# Substitutions in a nanobody directed at a bacterial YjdM domain protein

A lysine on a target loop lies at the center of the binding site, where both side-chain and backbone atoms of the nanobody's CDR3 meet it. The target is a bacterial protein YjdM C-terminal domain-containing protein, and the binder is a 121-residue nanobody (VHH). All structures and binding outcomes described here are computed, not measured.

Target sequence: MAEDRRVWKDAFGNELKDGDSVTAIKDLKVRGSSSVVKVGTKVKNIRLSEGDHDIDCKIEGFGAMQLKSEYIKKA

Starting nanobody, numbered sequentially along the chain: EVQLVESGGGLVQAGGSLRLSCAASGRTFSIYSMGWFRQAPGKERTFVARIRASDGSTYYADSVKGRFTISRDNAKNTVYLQMNSLKPEDTAIYYCAADDPGYATPSYAYWGQGTQVTVSS

The central lysine, target Lys68, follows a short strand and is surrounded by charged loops, which carry Lys26 to Arg31, Gly51 to Asp54, and Ser69 to Tyr71. Each mutant is made from the working design, the best binder up to that point, and is compared with it.

## 1. Tyr108Asp

Binder Tyr108, in CDR3, only grazes target Asp52. In predicted binding, Tyr108Asp makes the binder far inferior to the working design. The mutant has no reliable pose. The new carboxylate may be repelled by Asp52, or the ring may be needed to support CDR3.

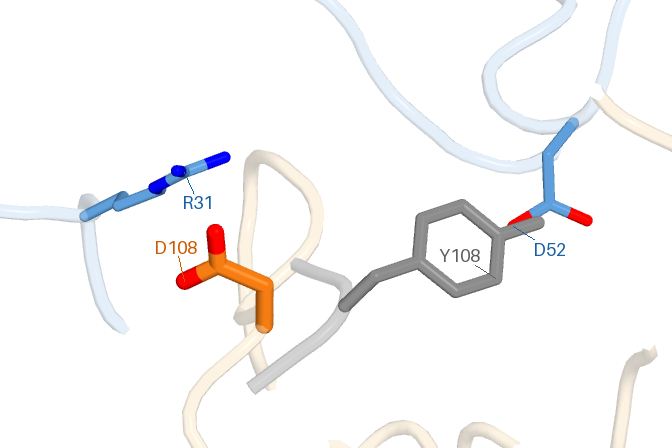
Tyr108Asp, with the old side chain in gray, the new one in orange, and target Arg31 and Asp52 in blue. These views use one predicted model apiece and draw its polar contacts as dashes; the text goes by what most predictions agree on, which may be fewer bonds.

## 2. Asp100Met

Binder Asp100, in CDR3, hydrogen bonds through its backbone to target Lys68. In the model, Asp100Met renders the binder stickier toward the target, and it is carried forward.

Methionine keeps the same backbone bond. Binder Phe47 now rests against target Gly51, and binder Tyr59 against target Asp54. The backbone bond to target Tyr71 passes from binder Pro101 to Gly102, and Pro101 also releases target Lys26. Methionine adds no contact of its own, so the benefit is probably indirect.

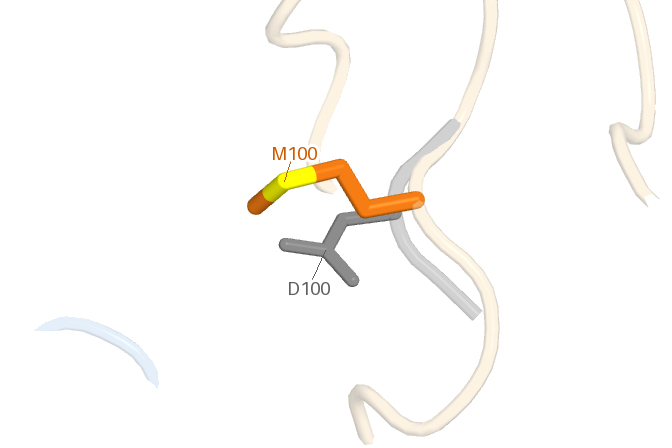
Asp100Met, with no target residue near enough to be drawn.

## 3. Tyr103Gln

Binder Tyr103, in CDR3, lies against target Lys29 and Arg31, and its backbone bonds to target Lys68. The predicted effect of Tyr103Gln is unfavorable. No dependable pose emerges. A flat ring plausibly covers the long stems of these basic residues better than a flexible amide can.

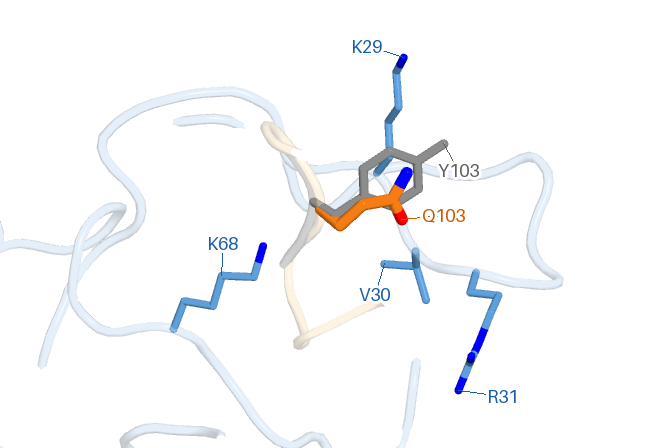
Tyr103Gln with target Lys29, Val30, Arg31 and Lys68.

## 4. Asp99Asn

Binder Asp99, in CDR3, sits against target Lys68 and forms a salt bridge with it. According to the model, Asp99Asn likely diminishes binding greatly. The mutant cannot be placed with confidence. Asparagine keeps nearly the same shape but has no charge, which suggests that the charge is what matters.

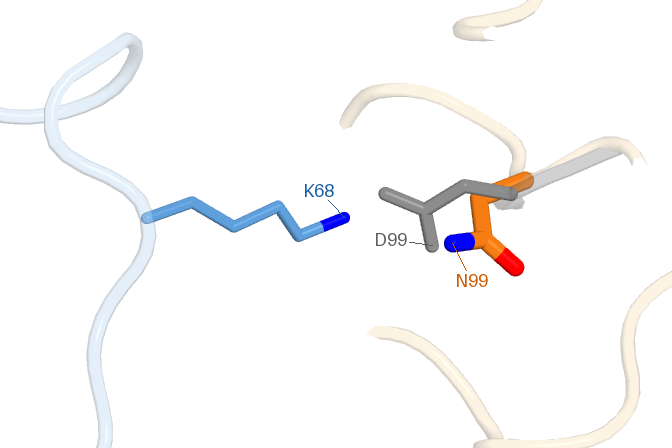
Asp99Asn, laid onto the earlier design's pose, with target Lys68.

## 5. Arg52Glu

Binder Arg52, in CDR2, contacts target Glu70 and hydrogen bonds to target Ser69 and the backbone of Lys9 and Asp10. Placed in the working design, Arg52Glu shifts predicted binding unfavorably.

The glutamate lies close to target Asp54 and Glu70, where repulsion is likely. New hydrogen bonds, from binder Ser54 to target Glu70 and from binder Thr105 to the target Gln66 backbone, apparently do not compensate.

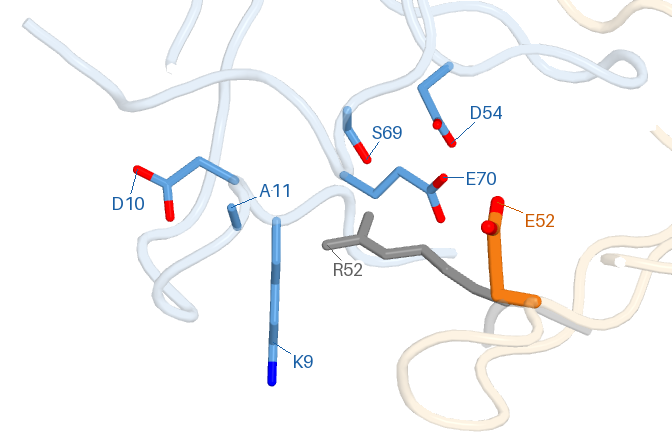
Arg52Glu with target Lys9, Asp10, Asp54, Ser69 and Glu70.

## 6. Gly102Leu

Binder Gly102, in CDR3, uses its backbone to bond to target Tyr71 and the target Lys29 backbone. Gly102Leu is predicted to strengthen binding and joins the working design.

Leucine preserves these bonds and settles against target Lys26 and Tyr71, probably covering nonpolar surface that glycine leaves bare. Elsewhere, binder Arg50 and Arg52 form salt bridges with target Asp54. Arg50 leaves target Glu70 and Lys68 and approaches target Arg6, a rearrangement that may also contribute.

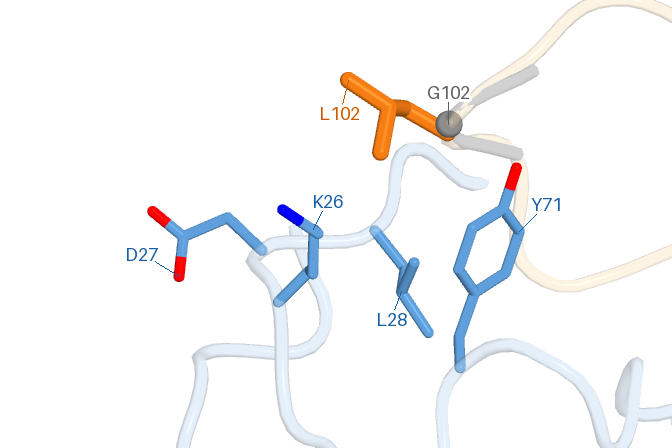
Gly102Leu with target Lys26, Asp27, Leu28 and Tyr71.

## 7. Tyr103Asp

Binder Tyr103 now spans target Lys29, Val30 and Arg31, keeping its backbone bond to Lys68. For modelled binding, Tyr103Asp leaves the binder far behind the working design. No trustworthy pose is found. Although the neighboring target residues are basic, a short carboxylate seems unable to replace the ring's broad surface.

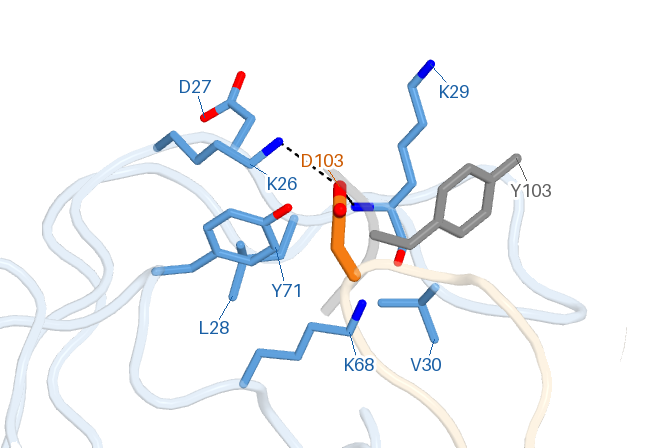
Tyr103Asp with target Lys26 to Val30, Lys68 and Tyr71.

## 8. Pro106Tyr

Binder Pro106, in CDR3, touches target His53 and Lys68. Pro106Tyr gives the binder a firmer predicted hold on the target and is retained.

Tyrosine keeps these contacts and extends to target Asp54, which it both touches and hydrogen bonds. Binder Arg50 gains a bond to the target Asp52 backbone, and binder Arg52 bonds to target Ser69. The larger ring probably fills this space more completely.

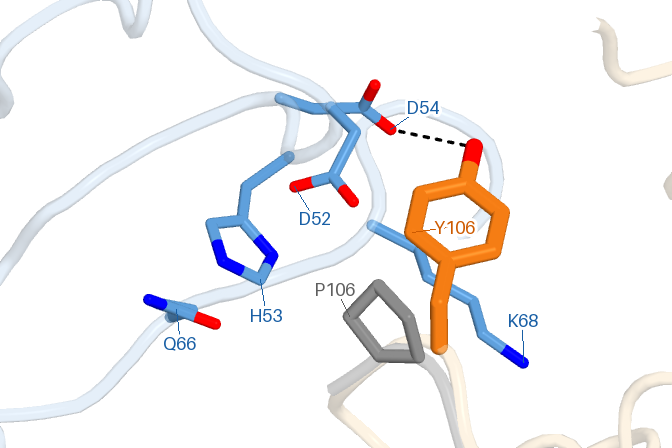
Pro106Tyr with target Asp52, His53, Asp54, Gln66 and Lys68.

## 9. Arg52Tyr

Binder Arg52 hydrogen bonds to target Ser69 and lies along target Glu70. The computed effect of Arg52Tyr is strongly unfavorable.

Tyrosine exchanges these contacts for a hydrogen bond to target Asp54. A flexible cation seems to suit this acidic patch. Because the penalty exceeds that of glutamate, the ring's shape may matter as well as the lost charge.

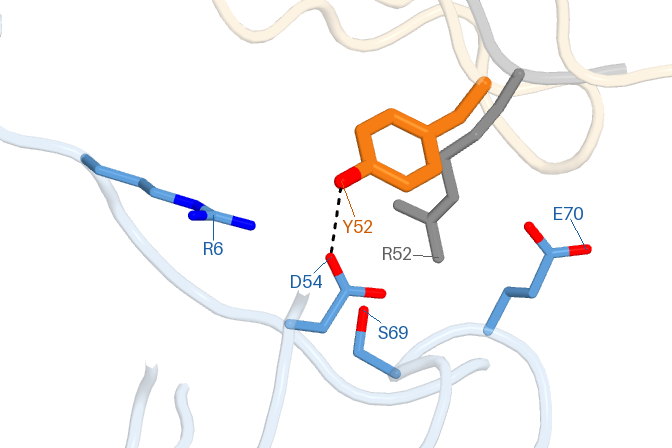
Arg52Tyr with target Arg6, Asp54, Ser69 and Glu70.

## 10. Ala104Ile

Binder Ala104, in CDR3, pairs backbone to backbone with target Lys29 and Lys68. The model indicates that Ala104Ile likely has little effect on binding, and alanine stays.

Isoleucine keeps the pairing and reaches target Leu28, Val30, Val37, Met65 and Leu67. There appears to be room for a larger nonpolar group, but the contacts do not explain why it brings no gain.

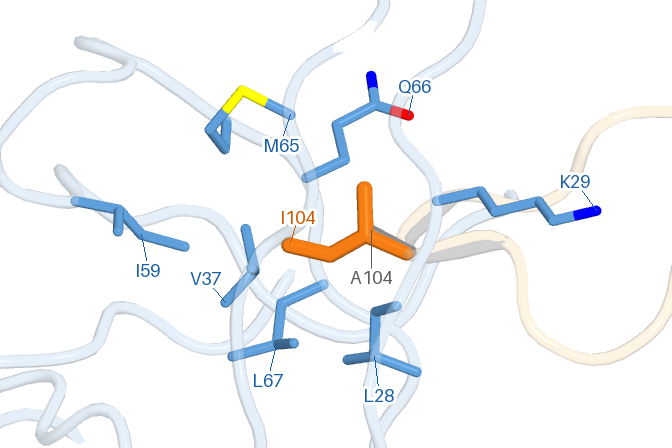
Ala104Ile with target Leu28, Lys29, Val37, Ile59 and Met65 to Leu67.

## 11. Asp99Leu

Binder Asp99 retains its salt bridge to target Lys68. Introduced into the working design, Asp99Leu shifts predicted binding sharply for the worse. No convincing pose results. Leucine is of similar length but cannot pair with the lysine's charge, which probably accounts for the loss.

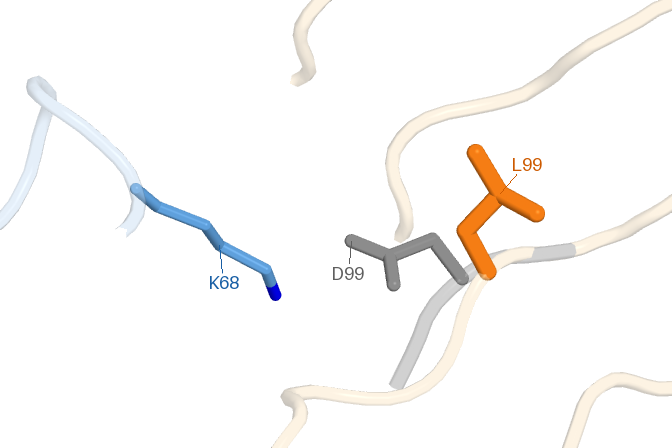
Asp99Leu, superposed on the earlier design's pose, with target Lys68.

## 12. Asp99Ser

Here a small polar residue replaces binder Asp99, the salt-bridge partner of target Lys68. Asp99Ser is predicted to weaken binding greatly.

Serine scarcely reaches the lysine. Binder Tyr103 loses its contacts with target Arg31 and Lys68, and binder Tyr106 no longer rests on target Asp54. The salt bridge may therefore help position the rest of CDR3.

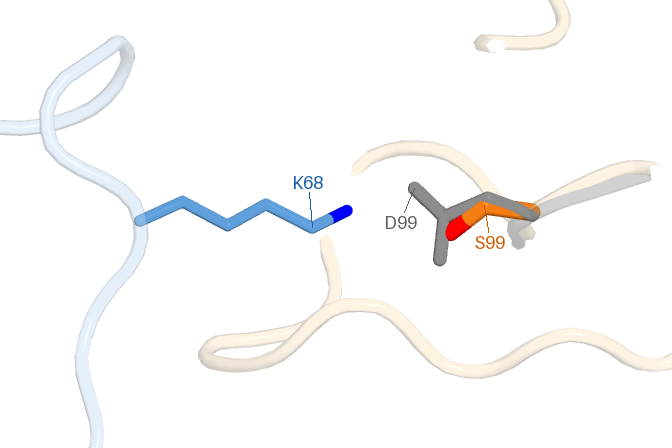
Asp99Ser with target Lys68.

## 13. Arg50Leu

Binder Arg50, in CDR2, forms a salt bridge with target Asp54 and bonds to the target Asp52 backbone, despite the like charge of target Arg6 nearby. In expected binding, Arg50Leu makes the binder far inferior to the working design. Its pose is uncertain. Leucine can supply neither polar interaction, which is the likely cause.

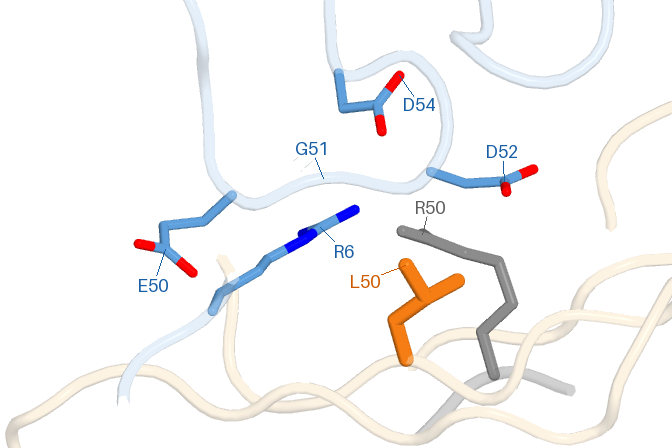
Arg50Leu with target Arg6, Glu50, Gly51, Asp52 and Asp54.

## 14. Tyr59His

Binder Tyr59, in CDR2, rests on target Arg6 and Gly51, hydrogen bonding to Arg6 and to the target backbone at Glu50 and Gly51. As modelled, Tyr59His makes the binder cling more tightly, and it is carried forward.

Histidine still touches Arg6 and bonds to both Arg6 and the Gly51 backbone. The smaller ring may fit more easily, but no new contact accounts for the improvement.

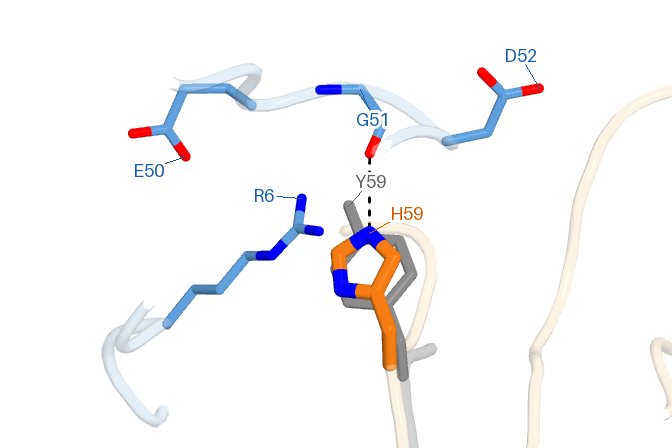
Tyr59His with target Arg6, Glu50, Gly51 and Asp52.

## 15. Tyr106Ala

Binder Tyr106 lies against target His53, Asp54 and Lys68 and hydrogen bonds to Asp54. The prediction for Tyr106Ala is strongly unfavorable.

Alanine only brushes target Asp52 and Lys68. Removing the ring probably leaves a gap, and a new salt bridge between binder Arg52 and target Glu70 does not make up for it.

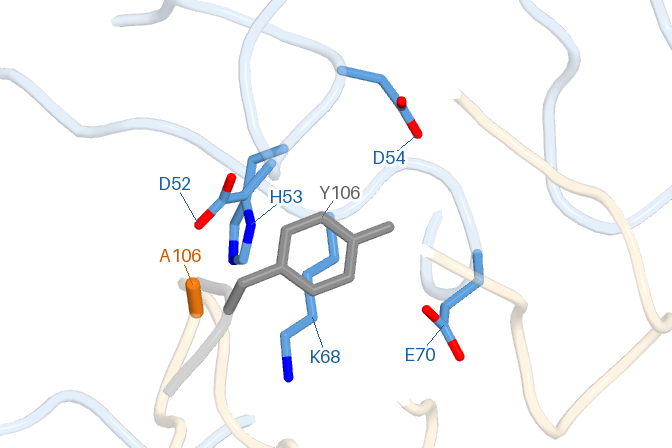
Tyr106Ala with target Asp52, His53, Asp54, Lys68 and Glu70.

## 16. Tyr103Phe

Binder Tyr103 now contacts target Lys29 and bonds through its backbone to target Lys68. By the model's account, Tyr103Phe likely makes little difference to binding, and tyrosine stays.

Phenylalanine keeps these interactions and also meets target Arg31. Together with the glutamine and aspartate mutants, this suggests that the ring matters and the hydroxyl is dispensable.

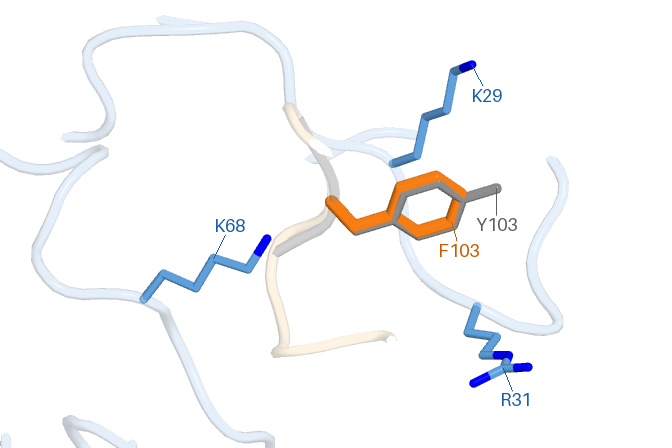
Tyr103Phe with target Lys29, Arg31 and Lys68.

## 17. Arg50Trp

Binder Arg50 still pairs with target Asp54 and the Asp52 backbone, close to target Arg6. In the working design, Arg50Trp produces a large unfavorable shift in computed binding. No reliable pose is obtained. As with leucine, nonpolar bulk seems a poor replacement for a charged hydrogen-bond donor at this acidic loop.

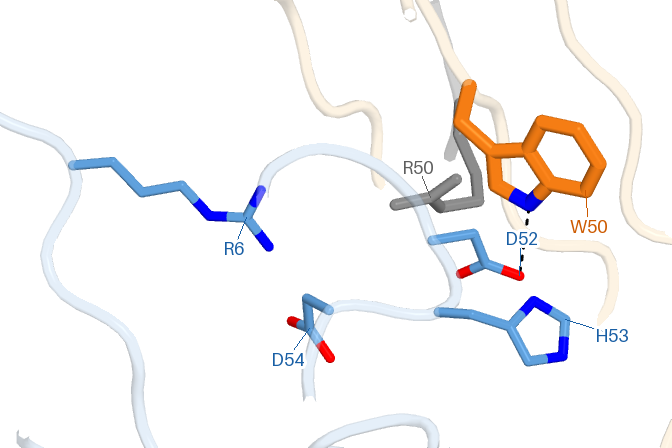
Arg50Trp with target Arg6, Asp52, His53 and Asp54.

## 18. Tyr106Phe

Binder Tyr106 hydrogen bonds to target Asp54, while its ring meets target His53, Asp54 and Lys68. Tyr106Phe leaves predicted binding about unchanged and is not adopted.

Phenylalanine keeps the packing without the hydrogen bond. Binder Arg52 forms a salt bridge with target Glu70 and comes near target Arg6. Given the proline and alanine results, the aromatic ring probably provides most of the benefit here.

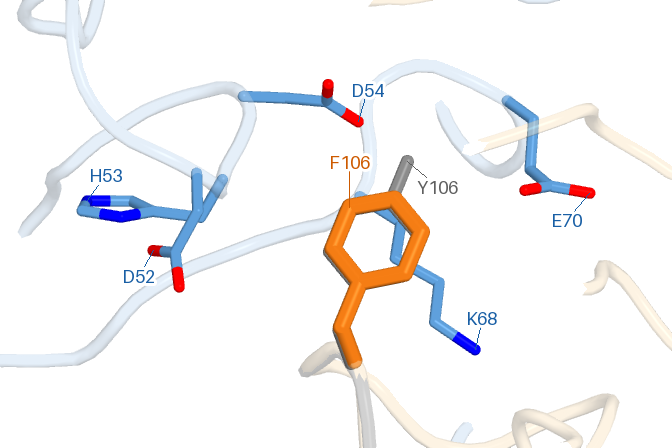
Tyr106Phe with target Asp52, His53, Asp54, Lys68 and Glu70.

## 19. Ala104Glu

Binder Ala104 touches target Leu28 and pairs with the backbone of target Lys29 and Lys68. Ala104Glu is expected to weaken binding greatly.

Glutamate contacts target Lys26, Leu28 and Tyr71, forms a salt bridge with Lys26 and bonds to the Lys29 backbone, but the backbone pairing with Lys68 is gone. That loss, and the cost of a charge beside a nonpolar patch, probably outweigh the new interactions.

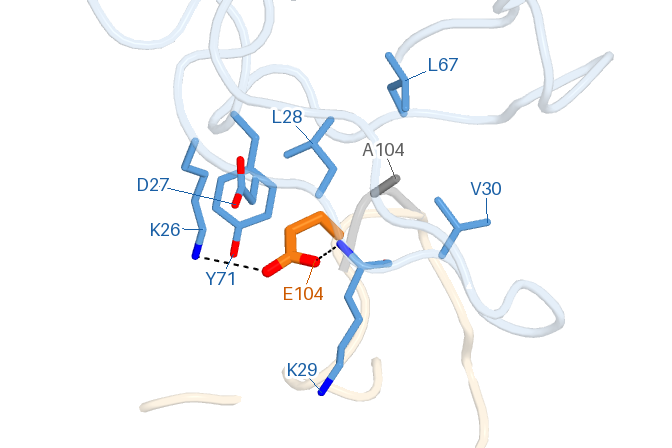
Ala104Glu with target Lys26 to Val30, Leu67 and Tyr71.

## The final design

The best design overall carries Tyr59His/Asp100Met/Gly102Leu/Pro106Tyr. Its predicted binding is far better than that of the starting nanobody, and its interface is modelled with confidence.

Final sequence: EVQLVESGGGLVQAGGSLRLSCAASGRTFSIYSMGWFRQAPGKERTFVARIRASDGSTHYADSVKGRFTISRDNAKNTVYLQMNSLKPEDTAIYYCAADMPLYATYSYAYWGQGTQVTVSS

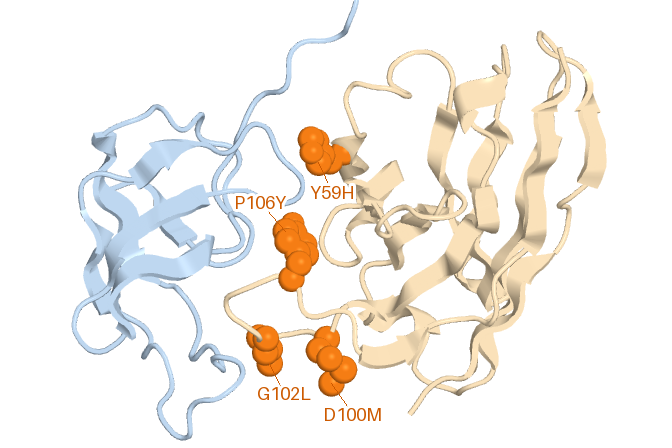
The final complex, with the target in pale blue, the binder in pale orange, and the side chains that differ from the start as orange spheres.

## What this target wants from a binder

The predictions favor a CDR3 that holds target Lys68 with a carboxylate at binder position 99 and with backbone bonds from positions 100, 103 and 104, while positions 102 and 104 pair with the target Lys29 backbone. Around this core they favor side chains that cover surface: leucine at 102 against target Lys26 and Tyr71, an aromatic ring at 103 over target Lys29, and another at 106 against target His53, Asp54 and Lys68. Tyrosine and phenylalanine serve about equally at both ring positions, as do alanine and isoleucine at 104.

In CDR2, the predictions favor arginines at binder positions 50 and 52, facing the acidic patch of target Asp54 and Glu70. Histidine at 59 and, in CDR3, methionine at 100 are also preferred, although the contacts do not show why.

The predictions disfavor neutralizing binder Asp99, replacing either arginine with an acidic, aliphatic or aromatic residue of the kinds tried, and removing the rings at 103 or 106. Acidic side chains at binder positions 103, 104 and 108 also fare poorly, even where a basic target residue lies within reach.